Biochemist: Our target is a PAS domain S-box protein from Archaea, and our binder is a 64-residue minibinder.
Target sequence: MIFLYTICIHFEKRLIVMVETNLLWMKKSYFDDTIDGELHAAIDMDSYKSNMERKLKESEKWQAAIINNIGDAVIAIDEKGFIKLINPFAEALTGWSKVDAVGKPLKEIFNIINEKTGEIAEDPVIKVIREGTFFGLSEQTTLVNRNGANIPVDIIGLPVLDDENNIMGITLVFYDIVERNKMERAIFCK
Starting binder sequence: SNWERYINAYLGAIQYFKEAGLTKFFRGTVKQAIDFAEEVVPEADPETRKEFEEIIKELRKELQ

Predicted starting complex, target first:
């Protein structure tokens, strides 16, 4: 745990560490044998850090991927539209705590409108069932949070399939477009 | 590109489901991420193809 975590004040280094931690959690790469030799992995911390830094220098695309993944809100729902999981970023954007949101219908906490038409936006559950994975509902999709604040969002809908390829759930990944653009300008646009 | 944004959304969700212990959501999302990445590979430029092939390899290990 400590071995894979780097306390970094510099914004770019913190972003790099976050993406490397995410990818390493899913990859059996550099430390695939750490389960058998956690003490050995701890001893090799300088070698691990040096390898991570080299990989990041080899691909500027990894830096862009890091920036695009930060602050994404995640809601997982079952096939009937009831919330099973809400992450801290989704709590912040919706204004609903995990304790209050889990078990509720998505439509109770995830109120989206199309600001161009003023109408309720298409139900992302229906859209995933109809089209599978989708990327964006419309140009001007806005989340109305629990406090009545309007937050322009981009939404990605992902089906979750069971072993028989039936939809057992839907994952919504969304982010505040305004805050995402401010972060990108602060980091890459100079 | 749109492909990078999409695969990054899958990877972010996968990480969160694994950390939260939501095994069925984790495994289902890994499977879907592999299917998506495999559809991108034949359409992608050589650099993107190489990256996605590596991602597929690592994701398949997670299902074992």
């Amino acid at each position: 745990m400590i071995f894979l975590y780097t306390i970094c004040i510099h914004f770019e280094k913190r972003l790099i560490v976050m993406v490397e931690t995410n990818l390493l959690w899913m990859k059996k790469s550099y430390f695939d044998d750490t389960i058998d030799g956690e003490l050995h992995a701890a001893i090799d911390m300088d070698s691990y850090k040096s390898n991570m830094e080299r990989k990041l220098k080899e691909s500027e695309k990894w830096q862009a991927a890091i920036i695009n993944n930060i602050g994404d809100a995640v809601i997982a729902i079952d096939e009937k539209g009831f919330i099973k999981l809400i992450n801290p970023f989704a709590e912040a954007l919706t204004g609903w705590s995990k304790v209050d949101a889990v078990g509720k219908p998505l439509k109770e906490i995830f109120n989206i409108i199309n600001e161009k038409t003023g109408e309720i936006a298409e139900d992302p559950v229906i859209k995933v069932i109809r089209e599978g994975t989708f990327f964006g509902l419309s140009e001007q999709t806005t989340l109305v949070n629990r406090n009545g604040a309007n937050i322009p969002v981009d939404i990605i809908g992902l089906p979750v399939l069971d072993d028989e390829n039936n939809i057992m759930g839907i994952t919504l990944v969304f982010y505040d477009i305004v805050e995402r653009n401010k972060m990108e300008r602060a980091i890459f646009c100079k | 590109s749109n492909w990078e944004r999409y695969i990054n959304a899958y990877l972010g969700a996968i990480q969160y489901f694994k950390e939260a212990g939501l095994t069925k959501f984790f495994r289902g999302t890994v499977k879907q991420a592999i299917d998506f990445a495999e559809e991108v590979v034949p359409e992608a430029d050589p650099e993107t193809r190489k990256e996605f092939e590596e991602i597929i390899k690592e994701l398949r290990k997670e299902l074992q």
How does the starting design sit?

Structural biologist: Mostly through its first two helices. On helix 1, binder R5 forms a salt bridge with target D154, Y6 lies against F135, A9 against I156 and V173, Y10 against L158, and F17 against A76, L85 and T171. L22, in the loop, also meets L85. On helix 2, F25 covers A76, K84, V160, M168 and G169, while K24 reaches M168 and Q32 touches P159 and L161. Helix 3 contributes little. Remember that the structures and the verdicts on binding are all computed; no experiment stands behind them.

Biochemist: Take a variant with two mutations, F25->W on helix 2 and F52->Y on helix 3. What do they do?

Structural biologist: F25 already covers that patch of strand residues, whereas F52 has no steady contact with the target. With both changed, the variant is predicted to bind better, so it becomes the running best. W25 keeps every contact F25 had and adds I170. Y52 only grazes target H10. The binder also shifts, and Y6 now reaches F134. The larger aromatic surface at 25 is a plausible reason, but the two mutations aren't separated.

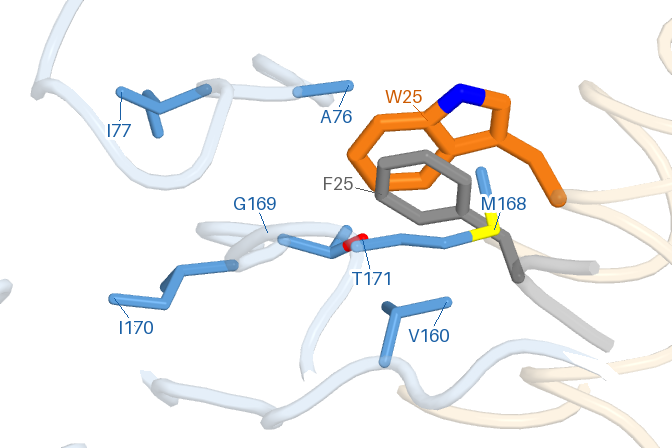
Close-up of F25->W with target residues A76, I77, V160, M168, G169, I170 and T171; the old side chain is gray, the new one orange and the target blue. Throughout, dashed lines are the polar contacts of just the one model drawn; the text counts only contacts that most of the models share.

Biochemist: Now a single mutation on helix 1, G12->S.

Structural biologist: G12 has no side chain to offer and no steady contact with the target. Changing it enhances predicted affinity by a large margin, and S12 is carried forward in the new running best. The serine hydrogen-bonds to target D72 and rests against it. Since nothing else changes, the gain belongs to this mutation, probably because a small polar group now meets an acidic residue that G12 left unanswered.

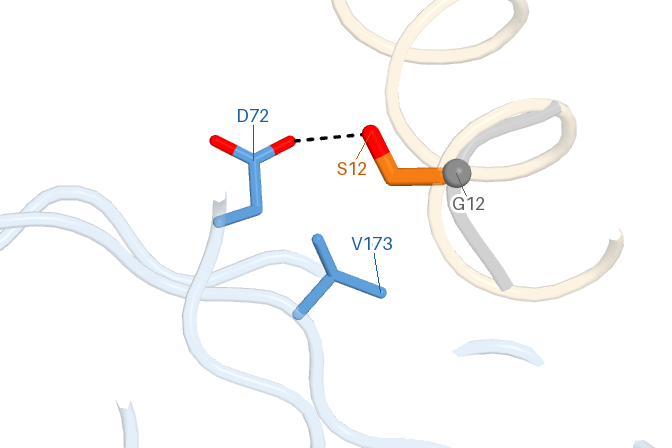
Close-up of G12->S with target residues D72 and V173.

Biochemist: What about Y10->W, A13->G and L22->R together?

Structural biologist: In the running best, Y10 lies against L158, A13 lightly touches L158, T171 and V173, and L22 covers L85. The triple variant is a much poorer predicted binder, so the running best stays. The pose shifts: W10 meets F135 instead of L158, G13 has no steady contact, and R22 hydrogen-bonds to the backbone of N165. Swapping greasy L22 for a charged arginine probably costs the contact with L85, though the blame can't be divided among the three.

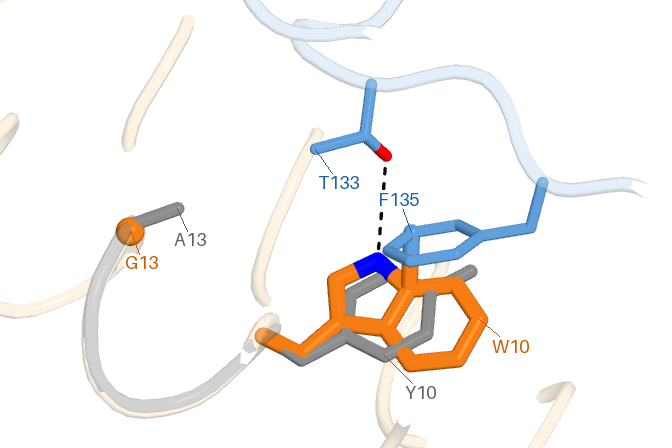
Close-up of Y10->W and A13->G, with the old binder laid onto the new pose, and target residues T133 and F135.

Biochemist: And Y6->E with W25->S?

Structural biologist: Y6 now contacts F134 and I156, and W25 covers A76, I77, V160, M168 and G169. Replacing both sharply reduces predicted binding, and the running best is kept. The model can't place this variant reliably, so there are no new contacts to read. A likely factor is that serine is too small and polar to replace tryptophan's broad hydrophobic cover, but E6 may matter as well.

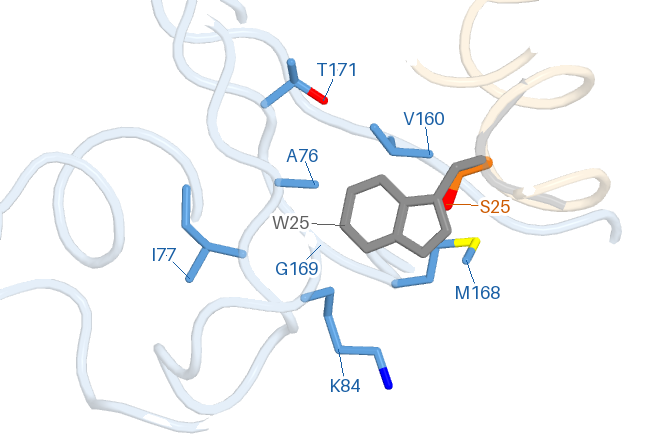
Close-up of W25->S, with the variant laid onto the earlier design's pose, and target residues A76, I77, K84, V160, M168, G169 and T171.

Biochemist: Suppose the side chains stay hydrophobic but shrink: Y10->L and F17->V.

Structural biologist: Y10 sits on L158, and F17 fills in against A76, L85 and T171. The modelled interaction becomes far weaker with both changed, and the variant is dropped. Again its placement can't be trusted. Both replacements lose an aromatic ring, so lost contact area is a reasonable inference, but the pair doesn't say which loss matters more.

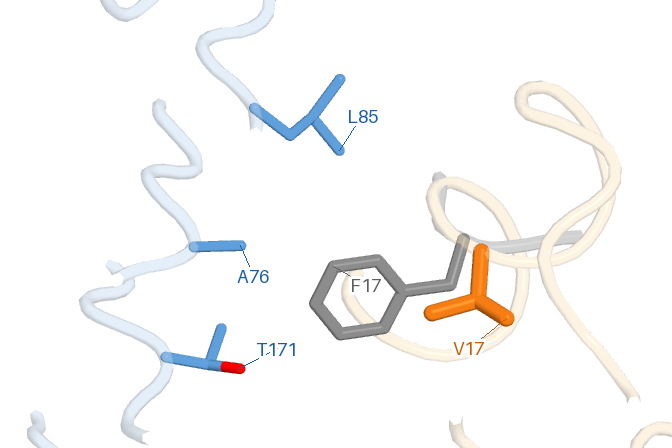
Close-up of F17->V, with the variant laid onto the earlier design's pose, and target residues A76, L85 and T171.

Biochemist: Next, Y6->F and S12->R.

Structural biologist: Y6 touches F134 and I156; S12 holds its hydrogen bond to D72. This variant is predicted to bind worse, so both original residues stay. F6 actually gains neighbors, meeting F134, F135, G136 and I156. R12 still lies against D72, but the hydrogen bond is gone and the pose shifts. Losing that bond may contribute. Opposite charges alone evidently don't guarantee a better prediction here.

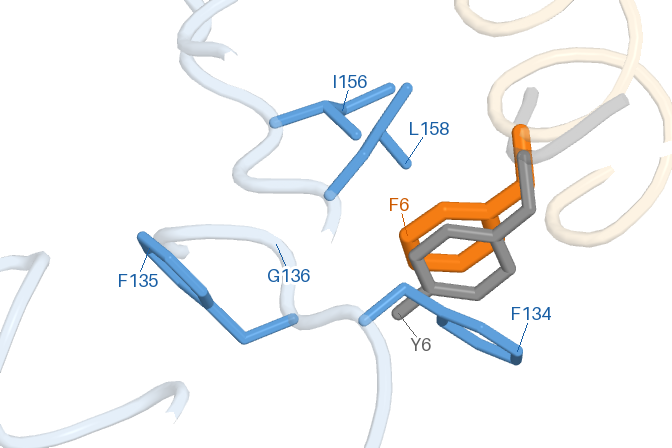
Close-up of Y6->F with target residues F134, F135, G136, I156 and L158.

Biochemist: How does the variant with R5->A, K24->S and Q32->E fare?

Structural biologist: R5 forms the salt bridge with D154 and touches I156, K24 contacts M168, and Q32 contacts L161. Predicted binding is reduced, and the running best is unchanged. S24 and E32 keep their contacts with M168 and L161, while A5 makes only slight contact with L137 and I156. The clearest loss is at 5, where alanine has no charge to pair with D154, although the mutations came together and the pose moves.

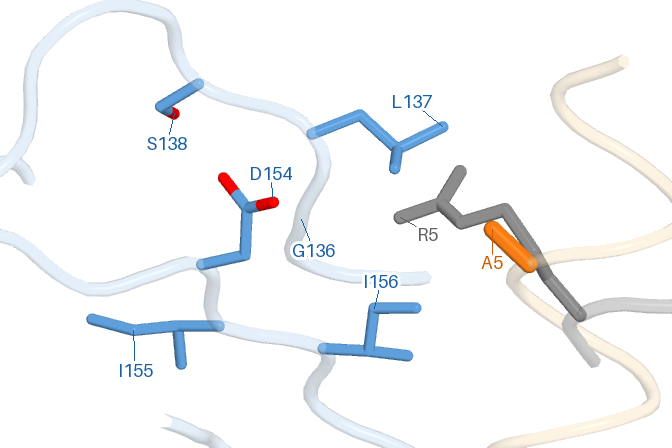
Close-up of R5->A with target residues G136, L137, S138, D154, I155 and I156.

Biochemist: F36->N, on its own?

Structural biologist: F36, on helix 2, rests against F134. With asparagine there, the design is a poorer predicted binder, and F36 is retained. N36 just grazes F134, and the binder shifts. A smaller, polar side chain is probably a weak partner for a phenylalanine.

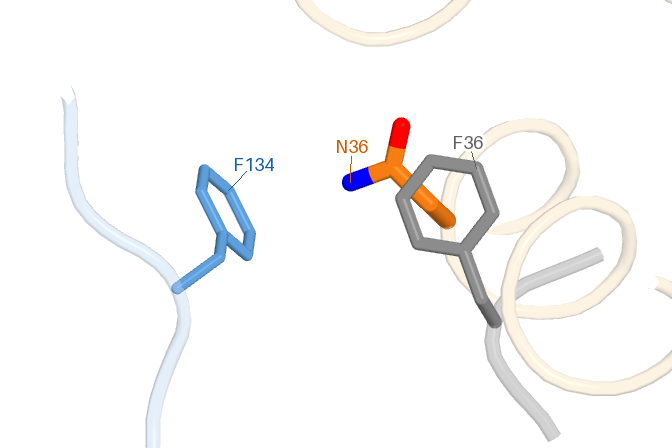
Close-up of F36->N with target residue F134.

Biochemist: Let's isolate position 6 with Y6->S.

Structural biologist: Y6 is still touching F134 and I156. This one mutation is expected to reduce affinity greatly, so it isn't kept. S6 has only faint contact with T133 and F135. Around it, N2 picks up F135 and Y10 gains a hydrogen bond to T133, but R5 loses I156 and F36 loses F134. Serine likely lacks the size and aromatic surface to hold this patch.

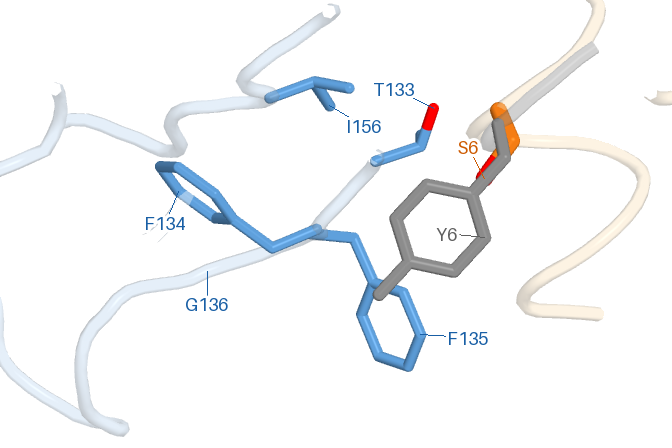
Close-up of Y6->S with target residues T133, F134, F135, G136 and I156.

Biochemist: Position 6 again, this time Y6->H, alongside E4->G and Y16->Q.

Structural biologist: E4 has no steady target contact, Y6 contacts F134 and I156, and Y16 contacts V74, N87 and F89. The triple variant is predicted to bind better and becomes the running best, with G4, H6 and Q16 all carried forward. H6 sits against T133 and F135, and Q16 against V74, L85 and N87; G4 still touches nothing steadily. N2 and R5 both reach F135, L22 adds K84, and some contacts of R5, W25 and F36 disappear. Histidine does keep an aromatic ring at 6, unlike serine, but the contacts don't show which mutation brings the gain.

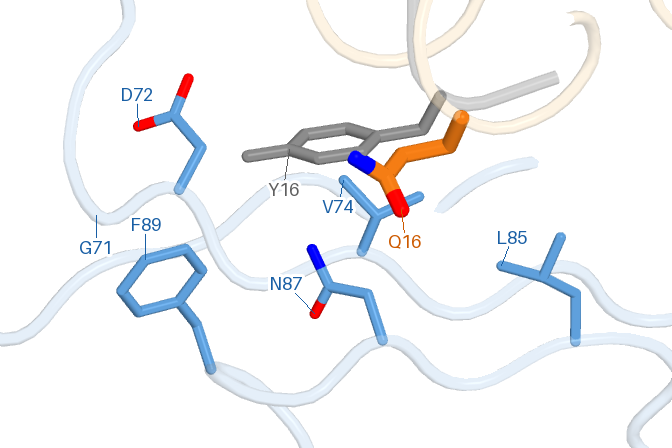
Close-up of Y16->Q with target residues G71, D72, V74, L85, N87 and F89.

Biochemist: Now R5->K.

Structural biologist: In the new running best, R5 keeps its salt bridge with D154 and also lies against F135. Predicted binding is essentially unchanged, so the arginine stays. K5 makes the same two contacts, which fits the idea that a long, positively charged side chain is what counts here.

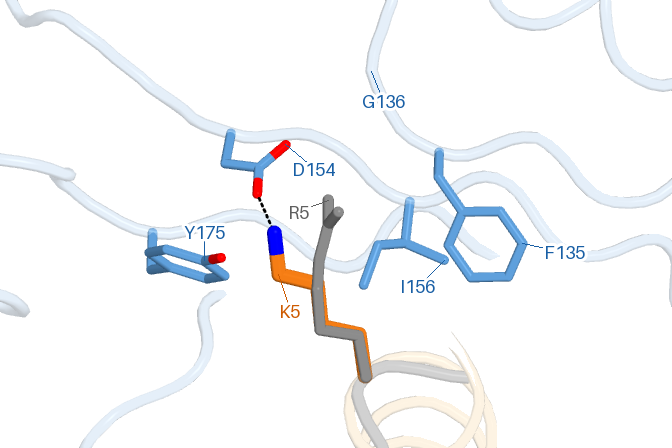
Close-up of R5->K with target residues F135, G136, D154, I156 and Y175.

Biochemist: Consider Y10->W, S12->D and G28->W.

Structural biologist: Y10 lies on L158, S12 hydrogen-bonds to D72, and G28 touches L161 lightly. The variant is predicted to bind much worse, and none of the three is adopted. No dependable pose emerges. D12 would put a negative charge near the target's own D72, a probable source of repulsion, but either tryptophan could share the blame.

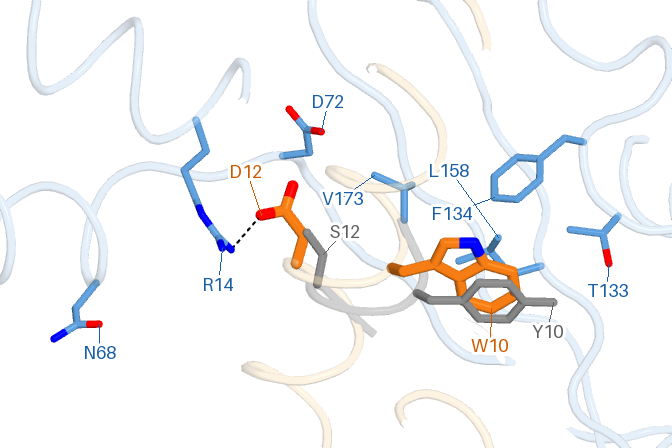
Close-up of Y10->W and S12->D with target residues R14, N68, D72, T133, F134, L158 and V173.

Biochemist: And two histidines, R5->H and S12->H?

Structural biologist: They replace the R5 salt bridge to D154 and the S12 hydrogen bond to D72. The modelled interaction is much weaker, so the running best stands. Yet H12 is busy: it hydrogen-bonds to N69, including its backbone, and to D72. H5 has only slight contacts with I156, Y175 and R180. Losing the D154 salt bridge may outweigh the gains at 12. The pose also shifts, costing contacts at N2, H6 and Q32.

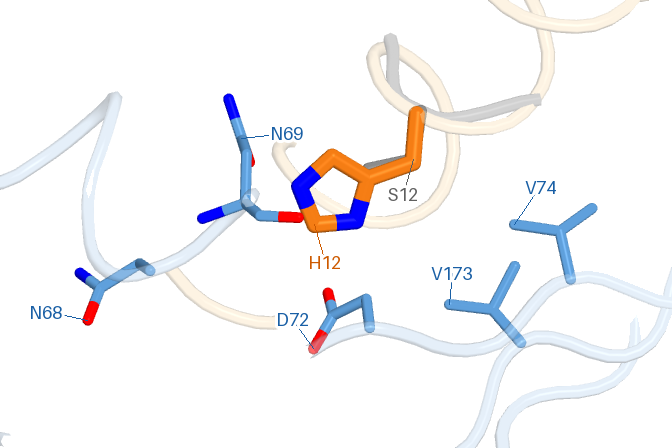
Close-up of S12->H with target residues N68, N69, D72, V74 and V173.

Biochemist: Here is an all-hydrophobic set: L11->M, F17->W and L22->I.

Structural biologist: L11 brushes N69, F17 covers A76, L85 and T171, and L22 covers K84 and L85. Together the changes make a far poorer predicted binder, which is set aside. The binder adopts a different pose: W17 lies against G132, T133 and P159, I22 against N165, and M11 has no steady contact. Perhaps the bulkier tryptophan doesn't suit the space F17 occupies, but that is tentative.

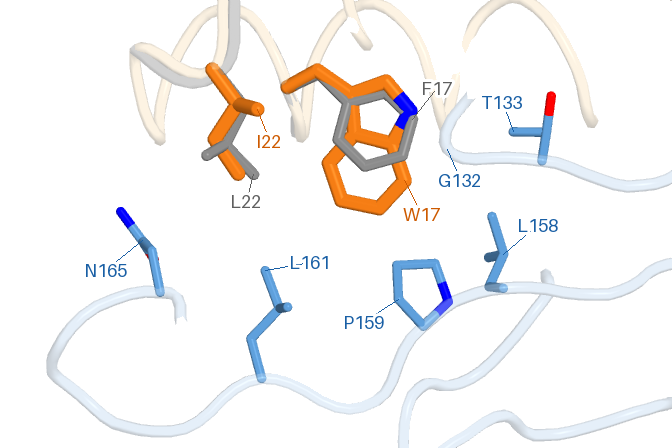
Close-up of F17->W and L22->I, with the old binder laid onto the new pose, and target residues G132, T133, L158, P159, L161 and N165.

Biochemist: On helix 2, what about K24->R and K31->Y?

Structural biologist: K24 touches M168, and K31 forms a salt bridge with D163. Predicted affinity falls steeply, and both lysines remain. R24 keeps M168, but Y31 has no steady contact, and the pose shifts. Tyrosine carries no positive charge for D163, so the lost salt bridge is the likelier culprit.

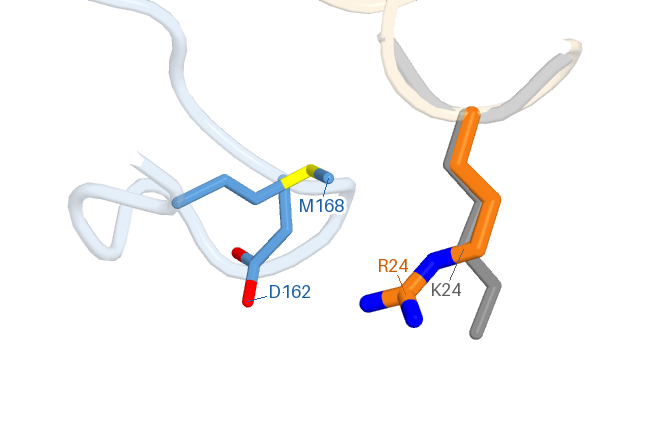
Close-up of K24->R, with the old binder laid onto the new pose, and target residues D162 and M168.

Biochemist: And A9->F, Y10->A and W25->D?

Structural biologist: A9 nestles against I156 and V173, Y10 against L158, and W25 against A76, D78, K84, V160, M168 and G169. This variant is predicted to bind far worse, and it goes no further. Its pose is unreliable too. Aspartate is small and charged, a poor substitute for tryptophan on a largely hydrophobic patch, though the other two mutations may also hurt.

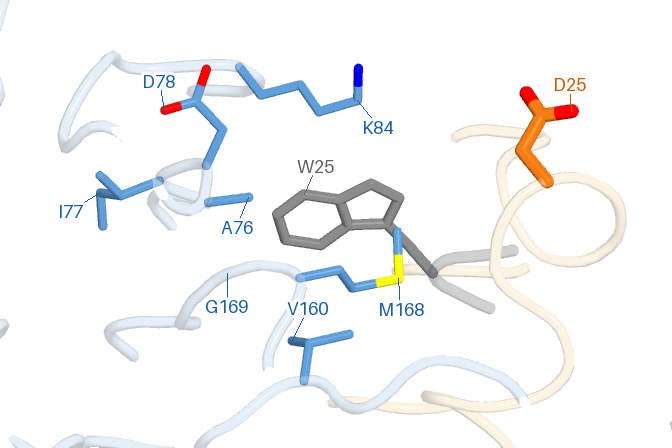
Close-up of W25->D, with the variant laid onto the earlier design's pose, and target residues A76, I77, D78, K84, V160, M168 and G169.

Biochemist: So which design is the overall best?

Structural biologist: The one carrying E4->G, Y6->H, G12->S, Y16->Q, F25->W and F52->Y. It is predicted to bind far better than the start, with a confidently modelled interface.
Final binder sequence: SNWGRHINAYLSAIQQFKEAGLTKWFRGTVKQAIDFAEEVVPEADPETRKEYEEIIKELRKELQ

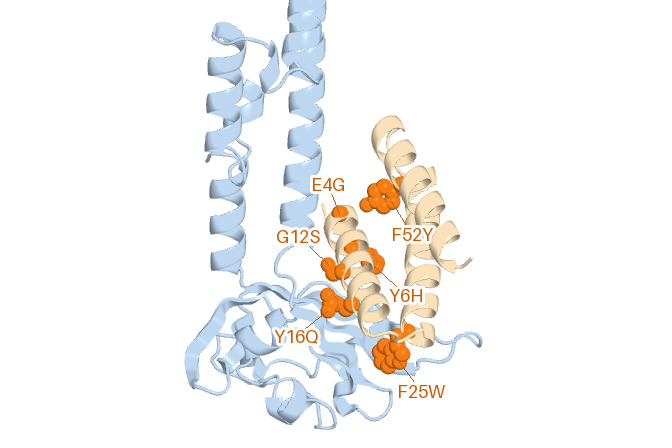
The whole final complex, with the target pale blue, the binder pale orange and the side chains that differ from the start as orange spheres.

Biochemist: What, then, does this target want from a binder?

Structural biologist: The predictions favor a hydrophobic core flanked by matched polar contacts. At 25, a large aromatic suits the A76, V160 and M168 patch; the variants with serine or aspartate there do much worse. Keep Y10 on L158, F17 on A76 and L85, and L22 on L85. Every variant that changes them is predicted to be far worse, though always with other mutations present.

Position 6 seems to want an aromatic ring near T133 and F135. Serine alone fails badly in the predictions, while histidine appears in an improved variant, with its own share unproven.

For the target's acids, place a long positive side chain at 5 for D154, where arginine and lysine look equivalent, and keep K31 for D163. D72 is different: small, polar S12 is the best-supported choice, while arginine, aspartate and histidine all appear in weaker combinations.

Avoid small or charged replacements on the hydrophobic patch, and avoid giving up the salt bridges. And don't simply count contacts: H12 gains several in a variant that is still predicted to bind much worse.